# Designing a minibinder for a Tox-REase-7 domain

The target is a Tox-REase-7 domain-containing protein from Actinomycetes.

Target sequence: MAGVRAAGTTGESLAGIVKNTTRIPSASGKAAYRIPDELNSSVLGEVKNVGSLGYSSQIRDFHTYAVTNDLEFVLYVRPSTVFRGQLAQLEKYGGVTRVDVPGL

Starting binder: EKAMIAFLETMSEKELERNMNRTEKMMTALAAEVDRSGSEAALELYKELSRIEDYIDYVLEKKRKASQ

The two are predicted to dock like this:
């Protein structure tokens, strides 16, 4: 079980995830690589500490990699975060798992 | 966040798009550095830029709607 980091730690600590440093290729071509906050044998996870989130090239890259590699795509967000547009649709159809993290 | 969004809102759509592209290029370089060296400083900067990108995306969408 991953340990909790000290005060001043990022949203990763609040979400209870172990920091990932492994990069993945970017299918969108906007960047050559992405680094998801969480990456293991079953989950690609990303902490998004923002009030509003859309289906950006970042999110699309994470989603594409998760589908291609048969991983659950998880977004750790504020309880108040609003998913916009295609991201809201993706959540509705089960393409991303939303996890609300109080305190983000 | 509020201050960053307010600053971004002073920028034009074209300026925001240029900043998005620049941010993506910097993140690509930082991701390569993390892979090469395991630098924690590079990873932390990468993550800060990722958040800034989310703010730019939000402000761009907001400006595009307002211009309809």
């Amino acid at each position: 079980m991953a340990g909790v980091r000290a005060a001043g730690t990022t949203g990763e600590s609040l979400a209870g995830i172990v920091k990932n440093t492994t990069r993945i290729p970017s299918a969108s071509g906007k960047a050559a690589y992405r680094i998801p906050d969480e990456l293991n044998s079953s989950v690609l996870g990303e902490v998004k500490n923002v009030g509003s989130l859309g289906y950006s090239s970042q999110i699309r890259d994470f989603h594409t990699y998760a589908v291609t590699n048969d991983l659950e795509f998880v977004l750790y967000v504020r309880p108040s975060t609003v998913f916009r547009g295609q991201l809201a649709q993706l959540e509705k159809y089960g393409g991303v798992t939303r996890v609300d993290v109080p305190g983000l | 966040e509020k201050a960053m969004i307010a600053f971004l809102e002073t920028m034009s759509e074209k300026e925001l798009e240029r900043n998005m592209n620049r941010t993506e290029k910097m993140m690509t370089a930082l991701a390569a550095e993390v892979d090469r060296s395991g630098s924690e400083a590079a990873l932390e900067l990468y993550k800060e830029l990722s958040r800034i990108e989310d703010y730019i995306d939000y402000v761009l969408e907001k400006k595009r709607k307002a211009s309809q």

All structures and binding effects here are computed predictions, not measurements.

## Along the target's Arg34 and Ile35

What happens to the starting binder, the initial parent sequence, with glutamate in place of Leu43 and aspartate in place of Tyr46?

Result: Predicted binding is much weaker. Both original helix 3 residues rest against target Ile35, and Tyr46 hydrogen-bonds to its backbone. The variant has no reliable placement, plausibly because acids make poor covers for a hydrophobic side chain.

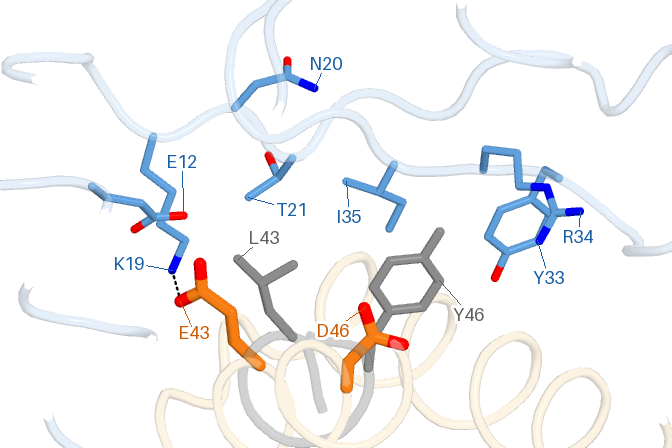
Glu43 and Asp46 near target Lys19, Arg34 and Ile35, with old side chains gray, new ones orange and target residues blue. The close-ups each come from a single predicted structure, whose polar contacts are dashed; only those that persist from model to model count as bonds in the text.

What about threonine in place of Met27 and glycine in place of Asp57?

Result: The calculation strongly disfavors the pair. Met27 only grazes target Arg34, whereas Asp57 forms a salt bridge with target Arg84. Glycine removes that charge and may loosen helix 3, though neither mutation is isolated.

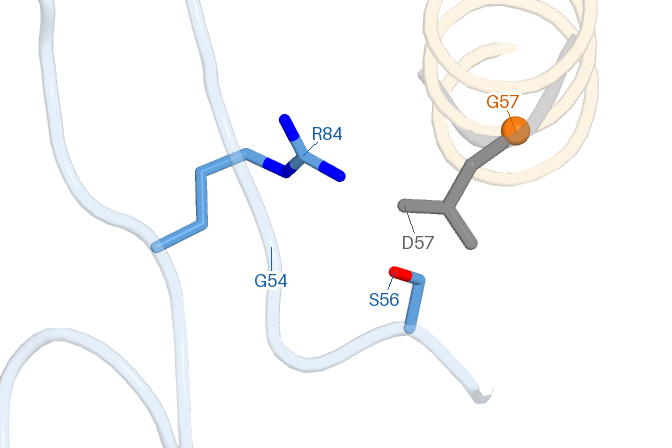
Glycine replacing Asp57, near target Ser56 and Arg84.

How does aspartate in place of both Asn21 and Thr28 fare, with tyrosine in place of Leu43?

Result: Predicted binding is essentially unchanged, and the parent sequence stays. Asp21 pairs with target Lys30, and Asp28 adds contact with target Ala31. Tyr43 trades packing on target Ile35 for hydrogen bonds to target Glu12 and Asp37. Some contacts with target Arg34 disappear, so gains and losses may cancel.

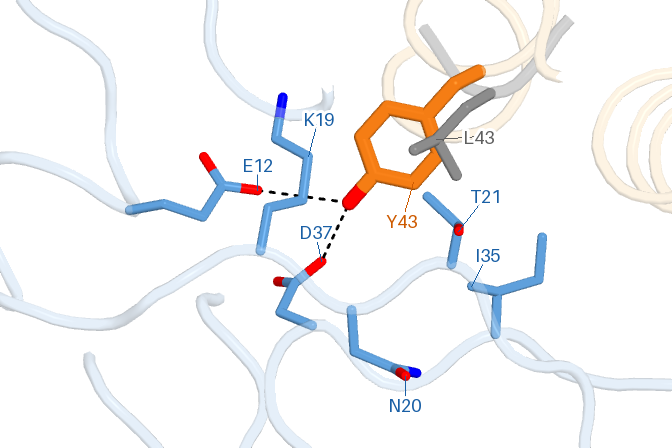
Tyrosine replacing Leu43, near target Glu12, Lys19 and Asp37.

## Around the target's Lys48

What follows from glutamate in place of Arg51 and asparagine in place of Asp54?

Result: Predicted binding is reduced. Position 51 brushes target Asn49 either way. Neutral Asn54 still touches target Lys48 but loses the salt bridge to it and the packing on target Val50, the likelier cost.

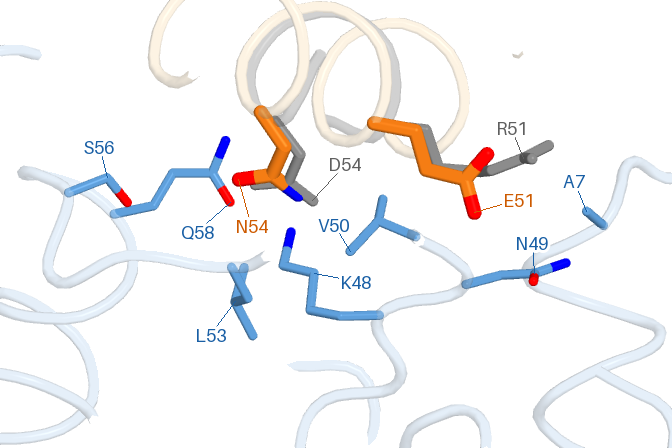
Glu51 and Asn54 near target Lys48, Asn49 and Val50.

And phenylalanine in place of Met27, leucine in place of Glu44 and glycine in place of Asp54?

Result: By the model, this variant is far less likely to bind, and it finds no dependable position. Met27 and Glu44 make little or no target contact, so suspicion falls on losing Asp54's charge pairing with target Lys48.

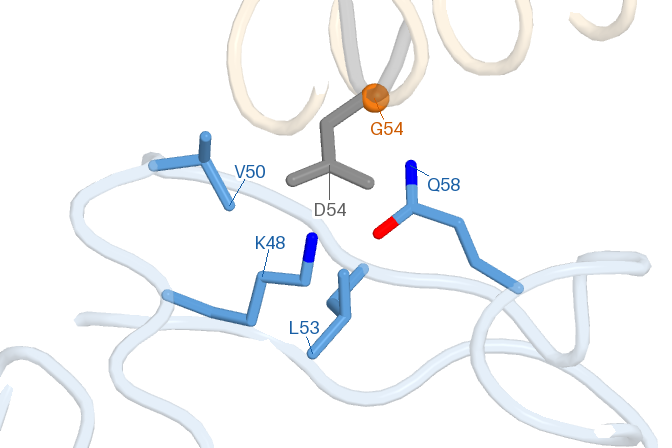
Glycine replacing Asp54 near target Lys48 and Val50, overlaid on the parent's pose.

## Helix 2 and the target loop from Lys30 to Ile35

What does glutamate in place of Ala31 do?

Result: Predicted binding drops sharply, with no convincing complex. The binder's small alanine sits against target Ile35, where a long, charged side chain is probably hard to bury.

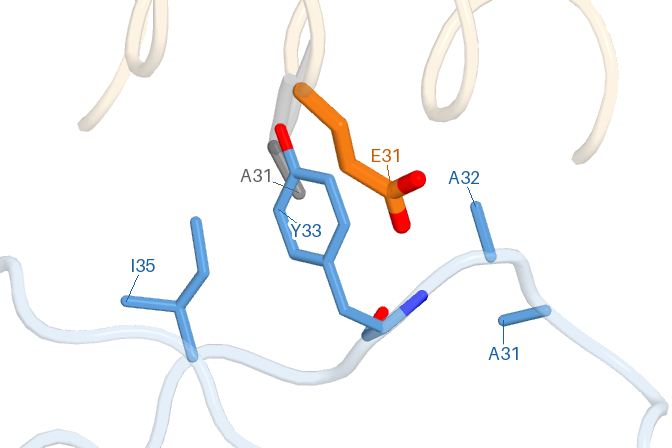
Glutamate replacing binder Ala31, near target Tyr33 and Ile35.

What about alanine in place of Glu24?

Result: The calculation disfavors it. Glu24 lies against target Lys30, forms a salt bridge with target Arg34 and hydrogen-bonds to target Ser57. Alanine only skims the surface, suggesting that this basic patch needs the acid's charge and reach.

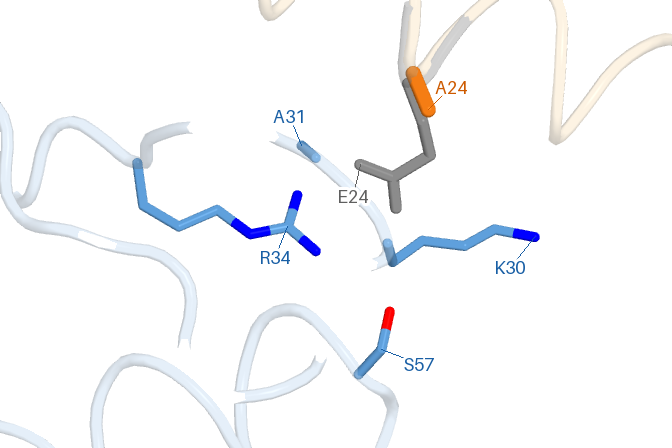
Alanine replacing Glu24, near target Lys30, Arg34 and Ser57.

How does isoleucine in place of Ala31 fare, with serine in place of Asp57?

Result: Predicted binding is far weaker, and the placement becomes uncertain. Isoleucine may crowd target Ile35, while serine cannot keep the salt bridge to target Arg84. Either could be responsible.

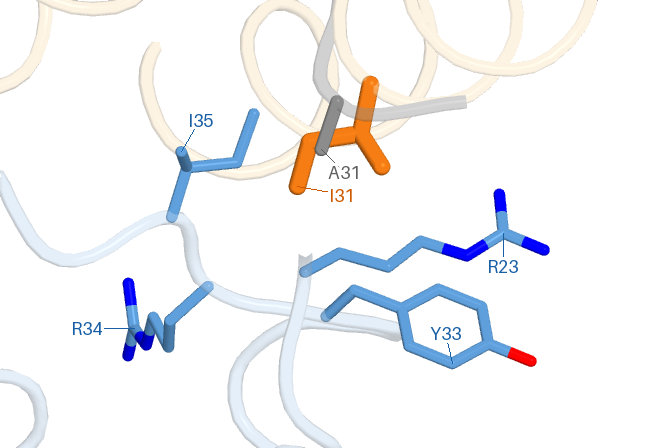
Isoleucine replacing binder Ala31, near target Arg23, Tyr33 and Ile35.

What comes of leucine in place of Tyr46 and asparagine in place of Asp57?

Result: The model finds binding much less likely and offers no trustworthy arrangement. Leucine lacks the hydroxyl that presumably lets Tyr46 bond to the backbone of target Ile35, and asparagine has no charge for target Arg84.

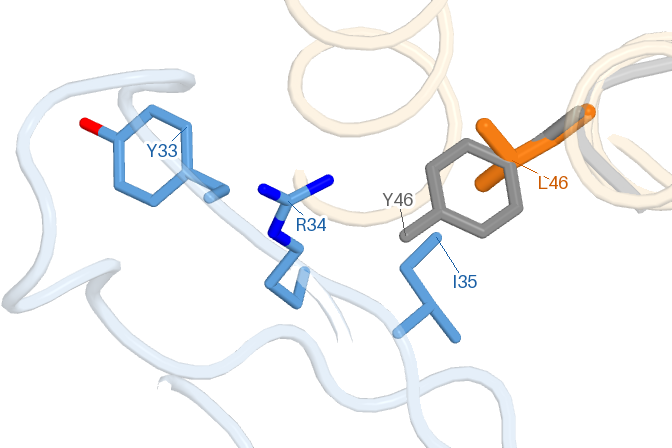
Leucine replacing Tyr46 near target Arg34 and Ile35, overlaid on the parent's pose.

And threonine in place of Ala31?

Result: Predicted binding is improved, and this becomes the parent sequence. Thr31 keeps the contact with target Ile35 and also reaches target Arg23 and Tyr33, although binder Thr28 loses some packing. A compact, partly polar side chain seems to fill the space without crowding it.

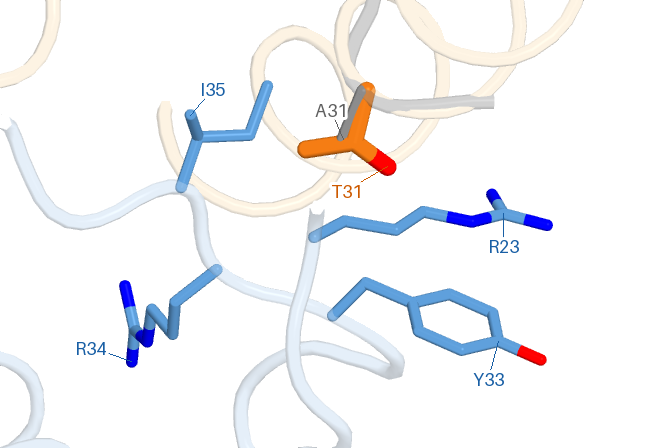
Threonine replacing binder Ala31, near target Arg23, Tyr33 and Ile35.

What happens with glutamine in place of Asp35 and aspartate in place of Glu40?

Result: The calculation favors the pair, and both carry forward. Gln35 exchanges a salt bridge with target Arg23 for a hydrogen bond, while the shorter Asp40 on helix 3 still pairs with target Lys19. These contacts do not clearly explain the gain.

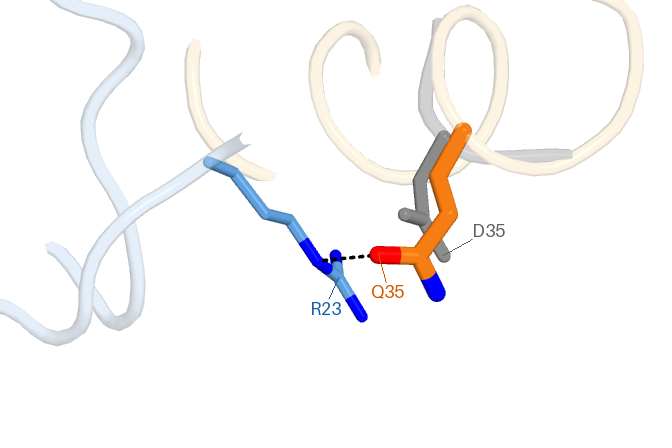
Glutamine replacing Asp35, beside target Arg23.

What about aspartate in place of Glu24 and phenylalanine in place of Thr31?

Result: Predicted binding is greatly reduced, with no settled complex. Aspartate may fall short of target Arg34. Phenylalanine cannot make Thr31's hydrogen bond to target Arg23 and is probably too bulky beside target Tyr33 and Ile35.

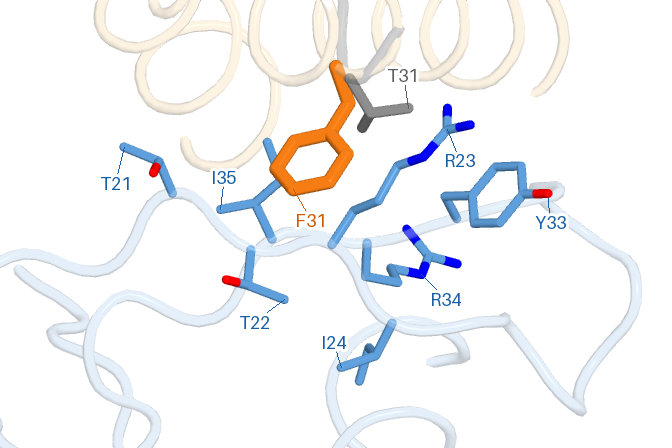
Phenylalanine replacing Thr31 near target Arg23, Tyr33 and Ile35, overlaid on the parent's pose.

## The middle of helix 3

What does aspartate in place of Ser50 do?

Result: The calculation strongly disfavors it. Ser50 hydrogen-bonds to target Lys48 and Gln58. Aspartate forms a salt bridge with that lysine but also sits close to target Glu46, and repulsion between the acids probably outweighs the new pairing.

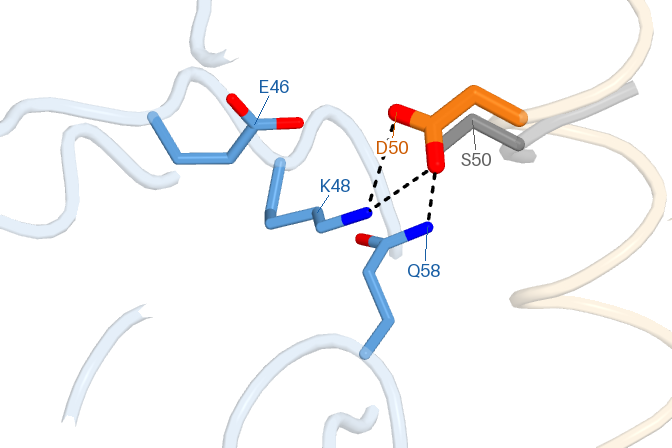
Aspartate replacing Ser50, near target Glu46, Lys48 and Gln58.

And glutamine in place of Arg51?

Result: Predicted binding stays about level, so the parent sequence is kept. Arg51 hardly contacts target Asn49, while glutamine hydrogen-bonds to its backbone. That peripheral bond apparently adds little.

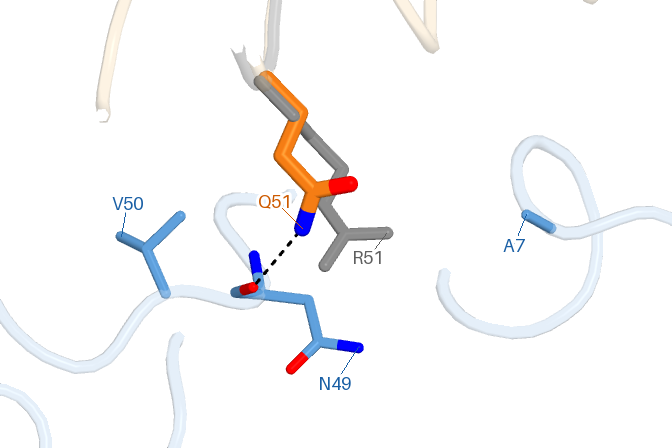
Glutamine replacing Arg51, near target Asn49 and Val50.

## The target loops at Ala32, Ser52 and Arg84

How does aspartate in place of both Thr28 and Glu61 fare?

Result: Predicted binding is stronger, and both mutations join the parent sequence. Asp28 keeps the hydrogen bond to the backbone of target Ala32 and adds packing on target Ala31. Asp61 retains the salt bridge to target Arg84. Several other contacts fade, leaving the source of the gain unclear.

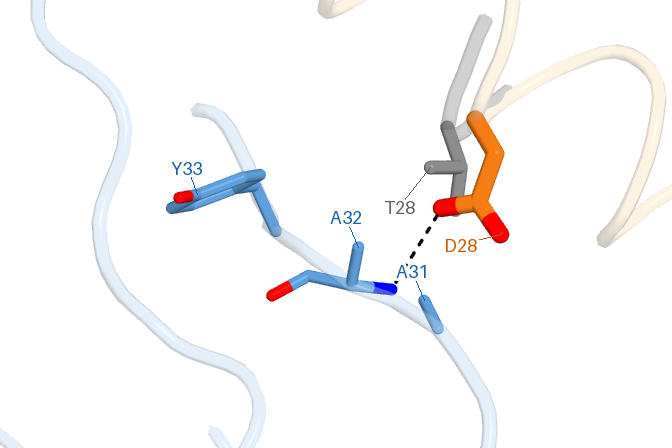
Aspartate replacing Thr28, near target Ala31 and Ala32.

What follows from arginine in place of Lys25, glutamine in place of Met27 and tryptophan in place of Tyr58?

Result: This variant is more likely to bind, by the model, and becomes the parent sequence. Unlike the lysine, Arg25 hydrogen-bonds to the backbone of target Lys30, while Gln27 just brushes target Arg34. Trp58 lies on target Gly51 and Ser52, where tyrosine touched target Ser52 and Arg84. Its broad ring may suit these small residues, but the credit cannot be divided.

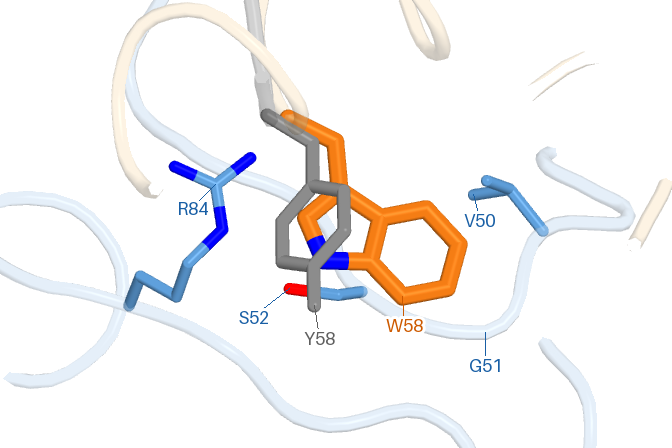
Tryptophan replacing Tyr58, near target Gly51, Ser52 and Arg84.

What about glutamate in place of Asp28, glutamine in place of Asp54 and proline in place of Asp57?

Result: Predicted binding is much reduced, and no reliable placement emerges. The variant lengthens the side chain facing target Ala32 and removes the charges paired with target Lys48 and Arg84. Proline probably also distorts helix 3.

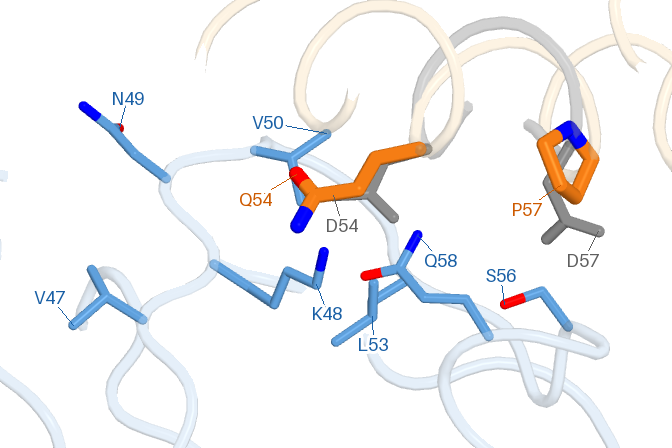
Gln54 and Pro57 near target Lys48, Val50 and Ser56, overlaid on the parent's pose.

What happens with threonine in place of Asp28 and tyrosine in place of Trp58?

Result: Restoring these starting residues is strongly disfavored by the calculation. Thr28 holds target Ala32 as aspartate does, but Tyr58 misses target Gly51, and Arg25 loses its backbone hydrogen bond. With other contacts gained, these losses only partly explain so large a drop.

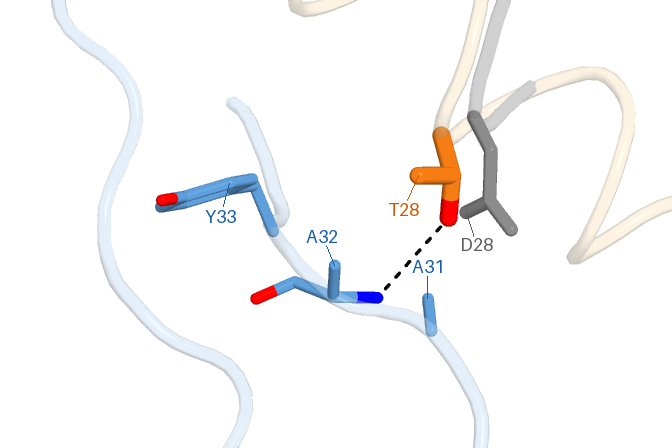
Threonine replacing Asp28, near target Ala31 and Ala32.

## The whole interface

The best design carries Arg25, Gln27, Asp28, Thr31, Gln35, Asp40, Trp58 and Asp61. Its modelled interface is confident, and its predicted binding is far stronger than the starting binder's.

Final binder: EKAMIAFLETMSEKELERNMNRTERMQDALTAEVQRSGSDAALELYKELSRIEDYIDWVLDKKRKASQ

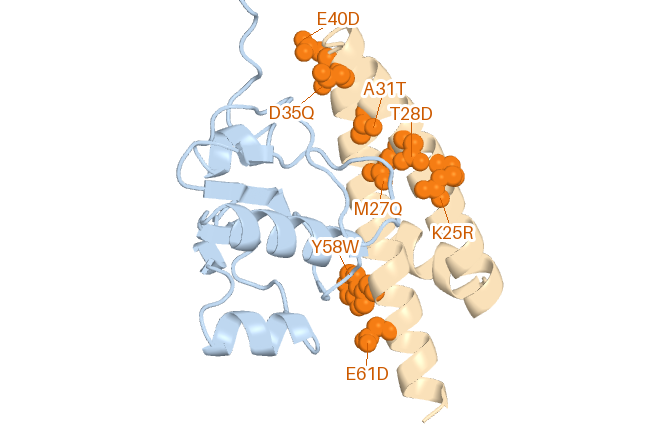
The final complex, with the target pale blue, the binder pale orange and changed side chains as orange spheres.

The predictions favor covering target Ile35 with binder Val34, Leu43, Tyr46 and a compact threonine at 31. Around that core, they favor complementary charges: binder Glu24 and Glu53 for target Arg34, Asp40 for target Lys19, Asp54 for target Lys48, Asp57 and Asp61 for target Arg84, and Lys47 for target Glu12 and Asp37. Binder Arg25 and Asp28, bonded to the target backbone, and Trp58, over target Gly51 and Ser52, are favored in combination with other mutations.

The calculations argue most directly against glutamate at binder position 31, alanine at 24 and aspartate at 50, where a small neutral polar residue fits. Combined mutations also caution against bulk at 31, replacing Tyr46, removing the acids at 54 and 57, and putting glycine or proline in helix 3.